# Substitutions in a minibinder against a rubrerythrin diiron-binding domain-containing protein

The target is a rubrerythrin diiron-binding domain-containing protein from unclassified Candidatus Bathyarchaeota.

Target sequence: MVMDMEKWTVEKALEVGAEMELESYTLYTKTAEKATYPGAKKLLMELAADEKRHREYFLQGLKDPKNVKMRTLKEHIPDLKITDKLVKVPLDPMADYPQILIYAAQREKTTHDFYVQIARRFKDTELGKMFNNFAKEELRHKYLIEKEYDDVVLAEM

Starting binder sequence: DSKDNILFVTFALIDVAMKALKKNGGYSPEVKEAVLKRAEELKKKFPPEDVAKGLNVVLQFLAFKAYNEAQ

Predicted complex (target, then binder):
């Protein structure tokens, strides 16, 4: 009946991280395929590349947990909070680009917060360092998406 | 504490989601319903606000899965 919470959580965290990154990767690559806005394809493919790299690190951790190594990222990344208060609606298959950006930014914040909590649980470990680094990268993604959202909304005026 | 509750609930609900996705071969409303049913059970052991926050993470994951499959 007693579960080894720490051991169960490590494997689960890596599996969940890999799945979350795959879904973000897929969203960004498919959205980039349809992109018509200037610079959108480049931005979305850069985000997709980061998500793919995060997934590869998670999958490597599942294969060989002892060889996960991460350097600490020290860069400060501002949180613009532009999309945080917008009403969540189900992501409609017919969603336009600004709606996809809103959803993506809110997802990046959710993923950031989730990775921060995992990192706190594994404080002072290489796993914790990995999740902190990826949390910072997810917040950078949110920042870039919200800047794109502002640019798109302004252009449509 | 509340942060530990939210993390545990999130993992428990994601586990249900991933198993249901595998069994179903992708997203369907039955996958979401399985997650919602488990969330109601967890409200018996954890504060509803903590369950709601963990559930939000998993529902966003499922929404992305559903959207990506529809493209």
């Amino acid at each position: 009946m007693v579960m080894d919470m720490e051991k169960w959580t490590v494997e689960k965290a890596l599996e969940v991280g890999a799945e979350m990154e795959l879904e973000s990767y897929t969203l960004y690559t498919k959205t980039a395929e349809k992109a018509t806005y200037p610079g959108a394809k480049k931005l979305l493919m850069e985000l997709a590349a980061d998500e793919k790299r995060h997934r590869e690190y998670f999958l490597q951790g599942l294969k060989d947990p002892k060889n996960v190594k991460m350097r600490t990222l020290k860069e400060h990344i501002p949180d613009l909070k532009i999309t945080d208060k917008l009403v969540k609606v189900p992501l409609d298959p017919m969603a336009d680009y600004p709606q996809i950006l809103i959803y993506a930014a809110q997802r990046e914040k959710t993923t950031h917060d989730f990775y921060v909590q995992i990192a706190r649980r594994f404080k002072d470990t290489e796993l914790g360092k990995m999740f902190n680094n990826f949390a910072k990268e997810e917040l950078r993604h949110k920042y870039l998406i919200e800047k794109e959202y502002d640019d798109v909304v302004l252009a449509e005026m | 504490d509340s942060k530990d509750n939210i993390l545990f609930v999130t993992f428990a609900l994601i586990d249900v989601a991933m198993k249901a996705l595998k069994k179903n071969g992708g997203y369907s409303p039955e996958v979401k319903e399985a997650v919602l049913k488990r969330a109601e059970e967890l409200k018996k052991k954890f504060p509803p606000e903590d369950v709601a926050k963990g559930l939000n993470v998993v529902l966003q994951f499922l929404a992305f899965k559903a959207y990506n499959e529809a493209q």

All structures here are predicted, and the binding outcomes are computed from them rather than measured.

(1) The binder substitution T10W is predicted to bind worse than the starting design, which remains the incumbent. In helix 1, T10 rests against target F114, and tryptophan keeps that contact while reaching target V16. Farther away, binder N56 loses its hydrogen bond to target K88 and binder A70 leaves target P93, so the bulky ring may shift how the binder sits.

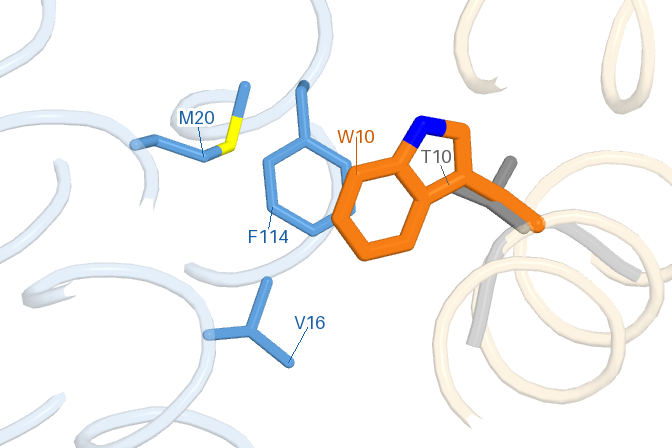
T10W is shown with target V16, M20 and F114, with the old side chain in gray, the new one in orange and target residues in blue. Only one of the repeated predictions is pictured each time, with dashes for its possible hydrogen bonds; the text counts only contacts that most of the models share.

(2) For F11Q, the predicted effect is strongly negative. In helix 1, F11 lies among target W8, K12, A13, V16, F114 and I118, a largely nonpolar pocket. The mutant cannot be placed reliably on the target, so its contacts are unknown. A polar amide is probably a poor replacement for a hydrophobic ring in these surroundings.

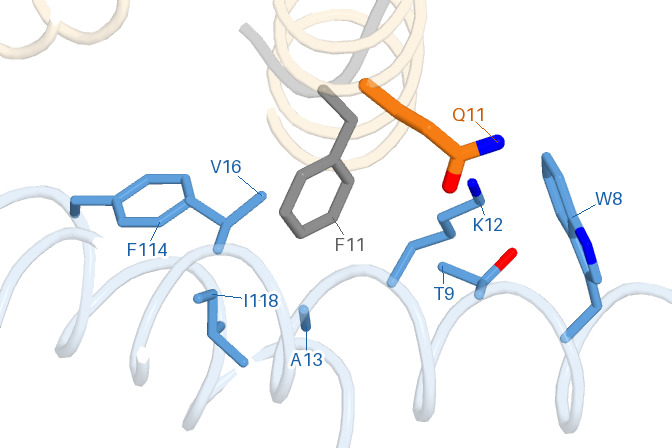
F11Q is shown with target W8, K12, A13, V16, F114 and I118.

(3) D15E leaves predicted binding about the same and is not kept. The helix 1 aspartate forms a salt bridge with target K12, whereas the longer glutamate only grazes target W8 and K12. Binder L7, Q60 and F64 gain packing elsewhere. Either the bridge contributes little or these gains offset its loss.

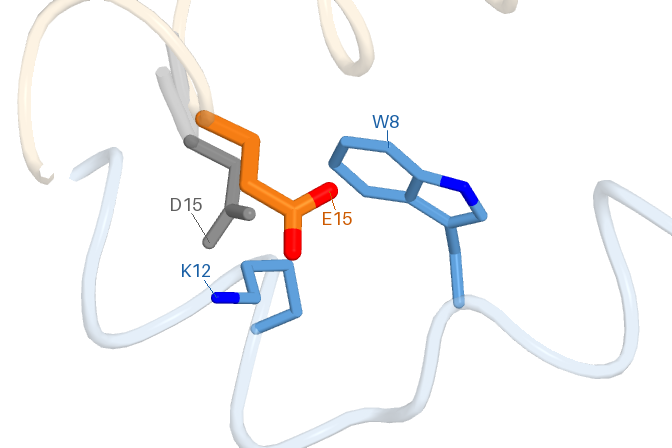
D15E is shown beside target W8 and K12.

(4) The Y67V mutant is predicted to bind far worse. From helix 3, Y67 spans target L27, I100 and the loop residues L91, D92 and P93. No trustworthy arrangement of the complex emerges with valine, whose short, branched side chain presumably cannot bridge the target's helices and loop as the ring does.

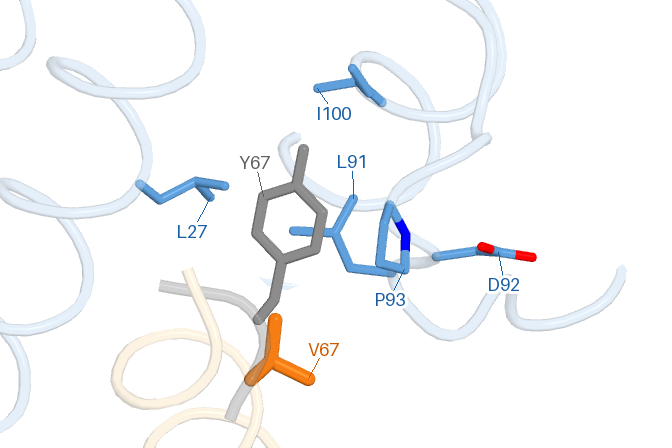
Y67V is shown with target L27, L91, D92, P93 and I100.

(5) Q60N has a negative predicted effect. Binder Q60, in helix 3, packs against target T110 and hydrogen bonds to it. Asparagine, one methylene shorter, gives up both interactions and shows a backbone hydrogen bond with target Y103 instead. Among other shifts, binder Y67 gains a hydrogen bond to target K34 while binder N56 loses its own to target K88. Reduced reach toward T110 is a plausible cause.

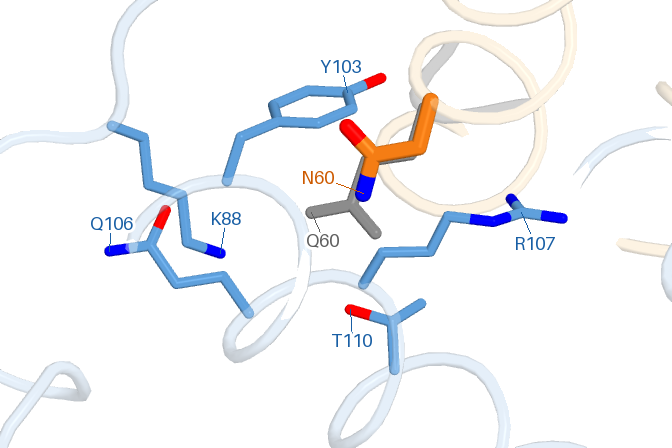
Q60N is shown with target K88, Y103, Q106, R107 and T110.

(6) With D15Q, the predicted effect is neutral, and the starting design is still the incumbent. Glutamine exchanges the salt bridge to target K12 for packing against target W8, and binder F64 picks up target S24. Taken with D15E, this suggests that position 15 needs neither the bridge nor a negative charge.

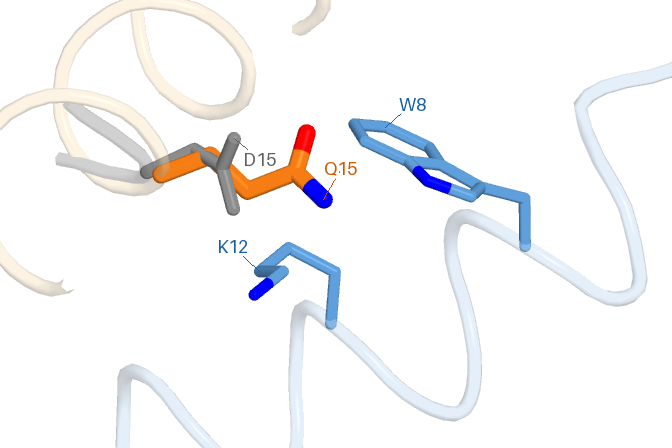
D15Q is shown beside target W8 and K12.

(7) K3D is predicted to bind better and becomes the incumbent. Near the start of helix 1, lysine lies against target Q117 and R120, placing like charges close together. Aspartate instead forms a salt bridge with R120, and binder L7 now meets Q117. Helix 3 contacts also rearrange, but turning a likely repulsion into an attraction is the simplest explanation.

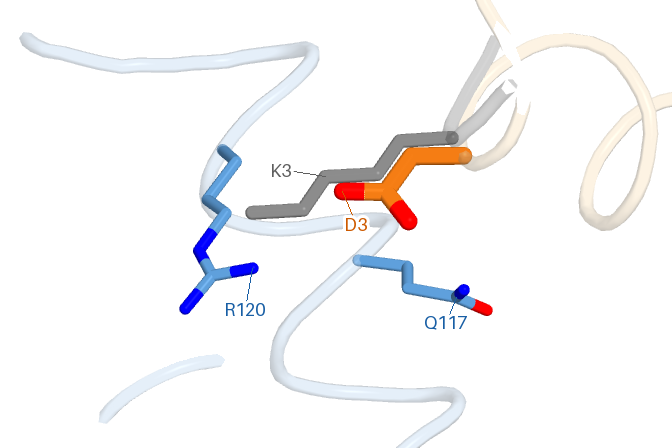
K3D is shown beside target Q117 and R120.

(8) Relative to the K3D incumbent, Q60V is predicted to bind worse. Valine still touches target T110, but its side chain cannot hydrogen bond, and the backbone hydrogen bond with target Y103 also disappears. Neighboring helix 3 residues both gain and lose contacts. As with asparagine, a shorter side chain seems to engage this patch too little.

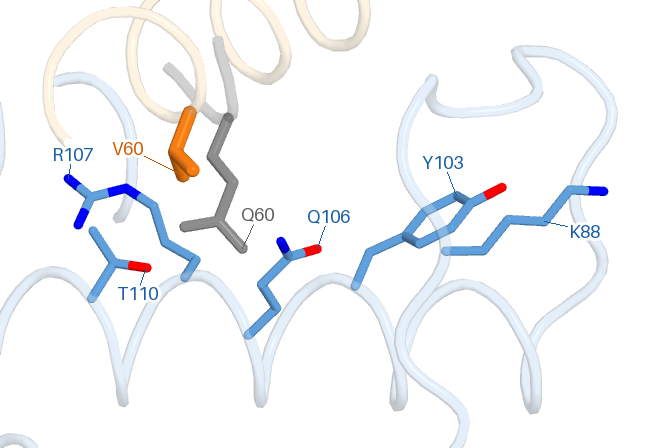
Q60V is shown with target K88, Y103, Q106, R107 and T110.

(9) R38M makes essentially no difference to predicted binding and is set aside. Neither arginine nor methionine at this helix 2 position holds a consistent contact with the target, which probably explains why the charge is dispensable here. Elsewhere, binder N68 gains target K30 and binder F64 loses target L91.

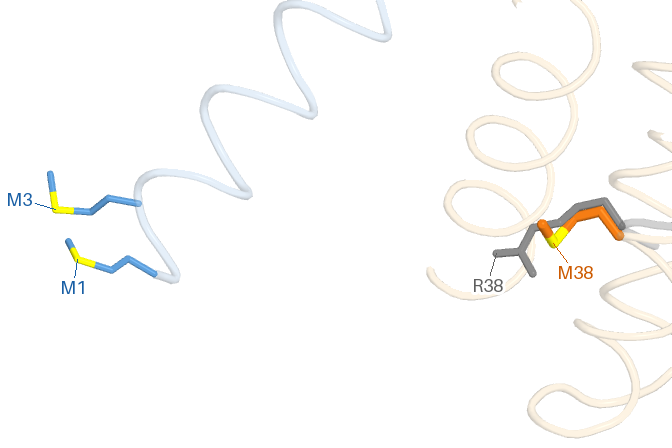
R38M is shown with target M1 and M3.

(10) The I6V mutant is predicted to bind about as well as the incumbent and does not replace it. In helix 1, isoleucine only brushes target Q117, while valine settles against it. Binder F61 and K65 lose their contacts with target E19. Position 6 appears peripheral enough to tolerate a smaller hydrophobic residue.

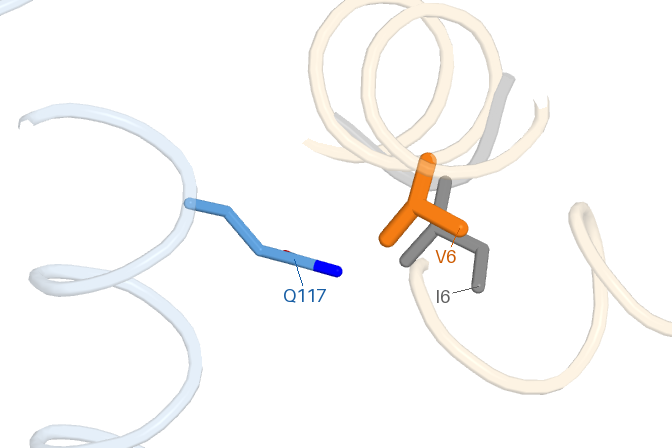
I6V is shown beside target Q117.

(11) F11Y has a large negative predicted effect. Tyrosine keeps target W8 and K12 and adds target K7, but loses target A13, V16, F114 and I118. New contacts from binder L7, Q60 and A63 do not compensate. Burying a hydroxyl without a hydrogen bond partner is costly, which may drive the ring out of the pocket. The same intolerance of polarity would account for F11Q.

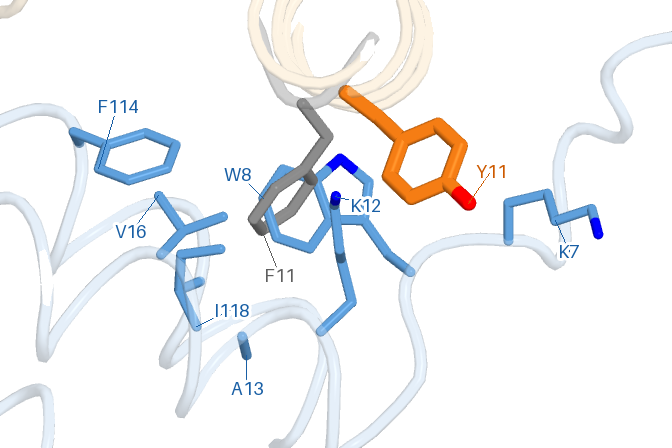
F11Y is shown with target K7, W8, K12, A13, V16, F114 and I118.

(12) For F64L, the predicted effect is positive, making K3D+F64L the incumbent. In helix 3, phenylalanine contacts target E23, T26, L27, L91 and Y103. Leucine releases T26 and L91, keeps the rest and adds target R107. Around it, binder F61 reaches target M20, binder Y67 regains target L27, and binder N68 recovers a hydrogen bond to the backbone of target E23. The smaller hydrophobic side chain may let the whole helix seat more closely.

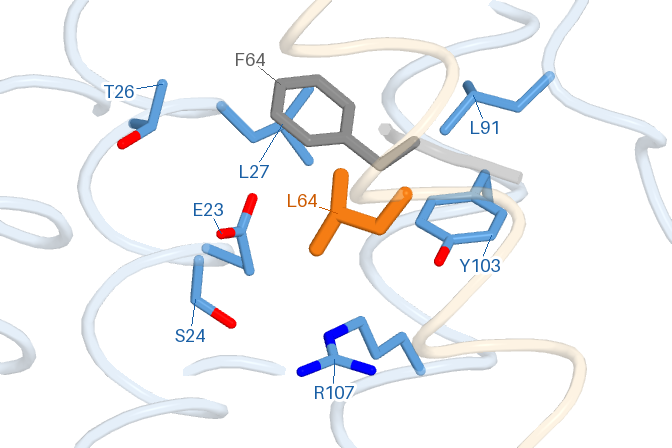
F64L is shown with target E23, T26, L27, L91, Y103 and R107.

(13) Predicted binding is roughly unchanged by F11I, so phenylalanine stays. Isoleucine holds on to target W8, K12 and F114 but not target A13 or V16, and binder A70 slips off target P93. Set against the glutamine and tyrosine mutants, this implies that the pocket needs a nonpolar occupant more than an aromatic one.

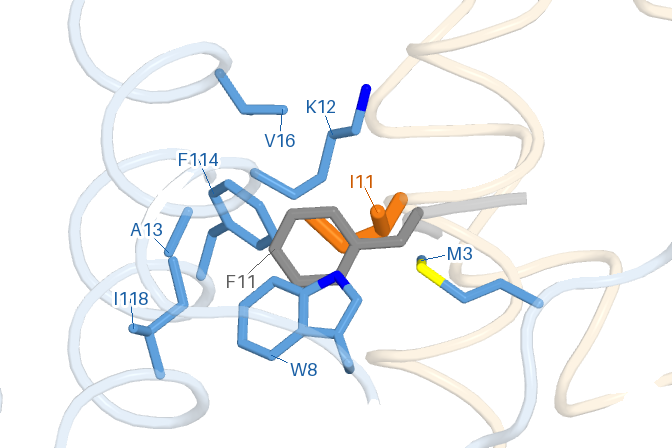
F11I is shown with target W8, K12, A13, V16 and F114.

(14) Q60F is neutral in its predicted effect and is not carried forward. Phenylalanine loses the hydrogen bond to target T110, retains the backbone hydrogen bond with target Y103, and spreads across target K88, Y103, Q106, R107 and T110. Binder V57 also gains target F114. Broader packing apparently makes up for the missing polar interaction, a trade that the shorter asparagine and valine do not offer.

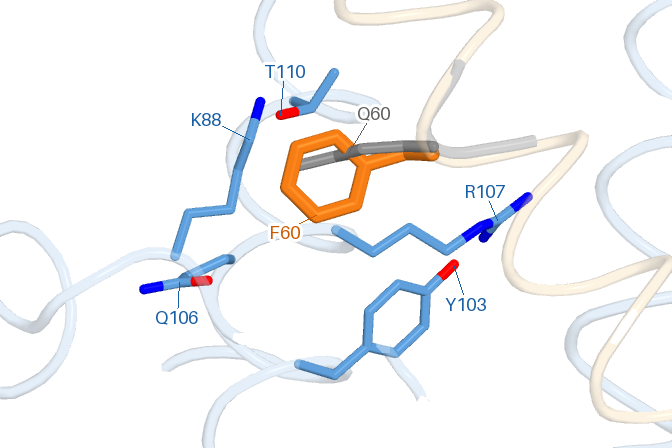
Q60F is shown with target K88, Y103, Q106, R107 and T110.

(15) R38K is predicted to bind much like the incumbent, which is retained. Arginine makes only a glancing contact with target M1, and lysine has no persistent partner. As with R38M, the side chain seems too little involved in this complex to matter.

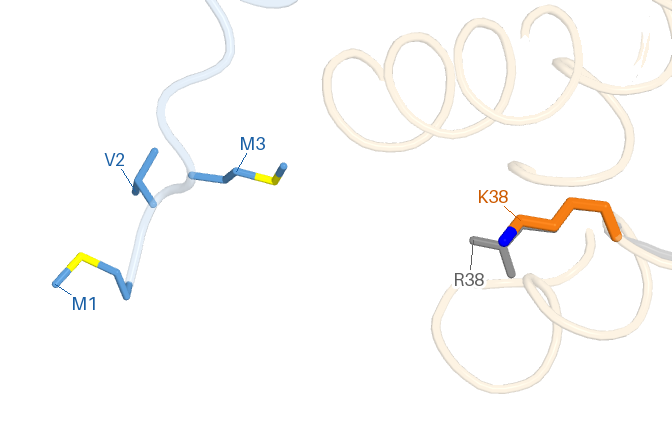
R38K is shown with target M1, V2 and M3.

(16) The F8S mutant is predicted to bind better, and K3D+F8S+F64L becomes the incumbent. In helix 1, phenylalanine lies against target M5, whereas serine meets target E6. Salt bridges appear between binder R38 and target E6 and between binder D4 and target R121. Binder D3 gains a hydrogen bond to target Q117, although binder L7 leaves R121. Removing the ring may give the target's N-terminal loop room to bring E6 toward helix 2.

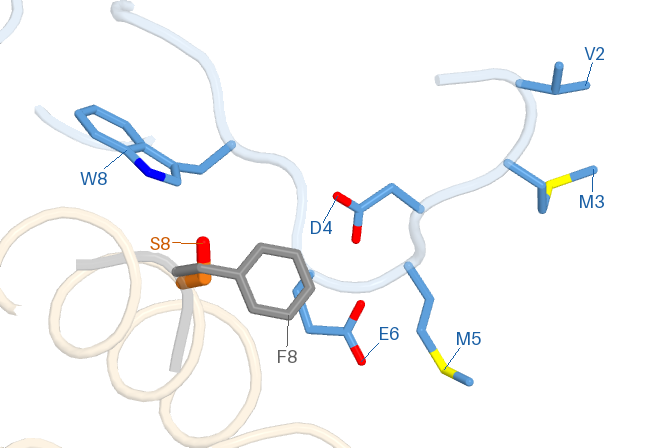
F8S is shown with target M3, M5, E6 and W8.

(17) Made on the incumbent that carries S8, R38K has no appreciable predicted effect, and arginine stays. Both side chains form a salt bridge with target E6, so either positive residue appears to serve. The contact between binder S8 and E6 and the bridge between binder D4 and target R121 drop out, suggesting that neither is essential.

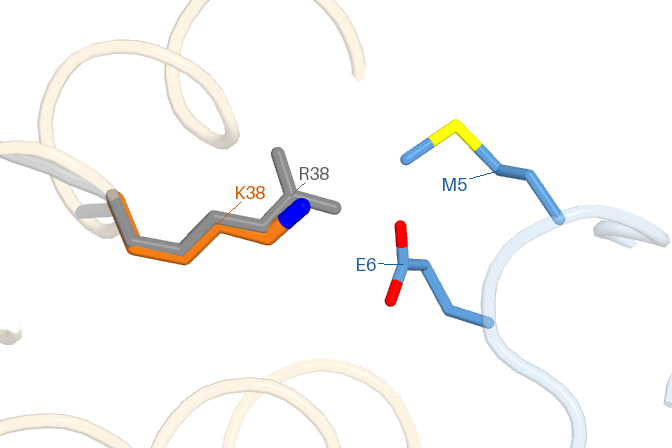
R38K is shown beside target M5 and E6.

(18) N68R is predicted to bind worse and is not adopted. Near the end of helix 3, asparagine hydrogen bonds to both the backbone and the side chain of target E23 while touching target T26. Arginine keeps T26 but replaces those bonds with a salt bridge to E23. Binder F61 loses target M20, and binder N56 gains a hydrogen bond to target T110. The compact amide probably fits here better than a long, charged side chain.

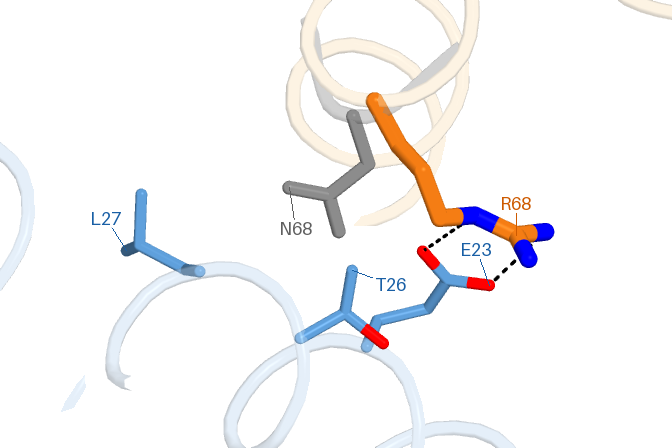
N68R is shown with target E23, T26 and L27.

The best design overall is K3D+F8S+F64L. It is predicted to bind far better than the starting design, and its interface is modelled with confidence.

Final binder sequence: DSDDNILSVTFALIDVAMKALKKNGGYSPEVKEAVLKRAEELKKKFPPEDVAKGLNVVLQFLALKAYNEAQ

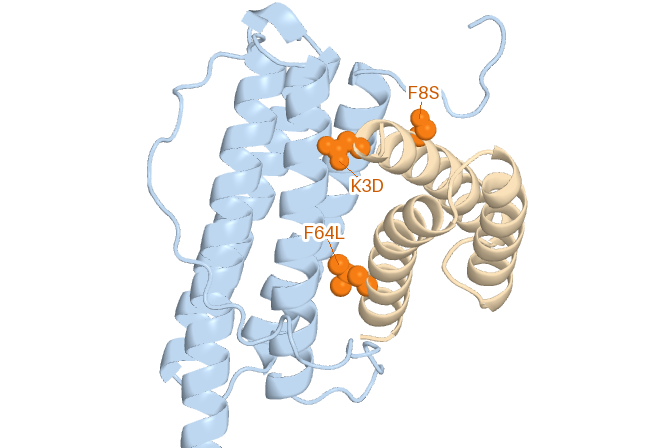
The final complex is shown with the target in pale blue, the binder in pale orange and the side chains of K3D+F8S+F64L as orange spheres.

The predictions favor a binder anchored by positions 11 and 67. Position 11 needs a nonpolar side chain, phenylalanine or isoleucine, in the pocket around target W8 and F114. Position 67 is well served by a tyrosine spanning target L27 and the loop from L91 to P93, although only valine is compared with it.

Along binder helix 3, the models favor leucine over phenylalanine at 64, asparagine at 68 to hydrogen bond with target E23, and enough reach at 60 either to hydrogen bond with target T110 or to pack broadly around it. On helix 1, they favor aspartate at 3, facing target R120, and a small serine at 8, with which target E6 pairs with binder R38 and K45. Binder positions 6, 15 and 38 tolerate the substitutions tried.

The predictions argue against polar groups at binder position 11, shortened side chains at 60 and 67, bulky rings at 8, 10 and 64, lysine at 3 and arginine at 68.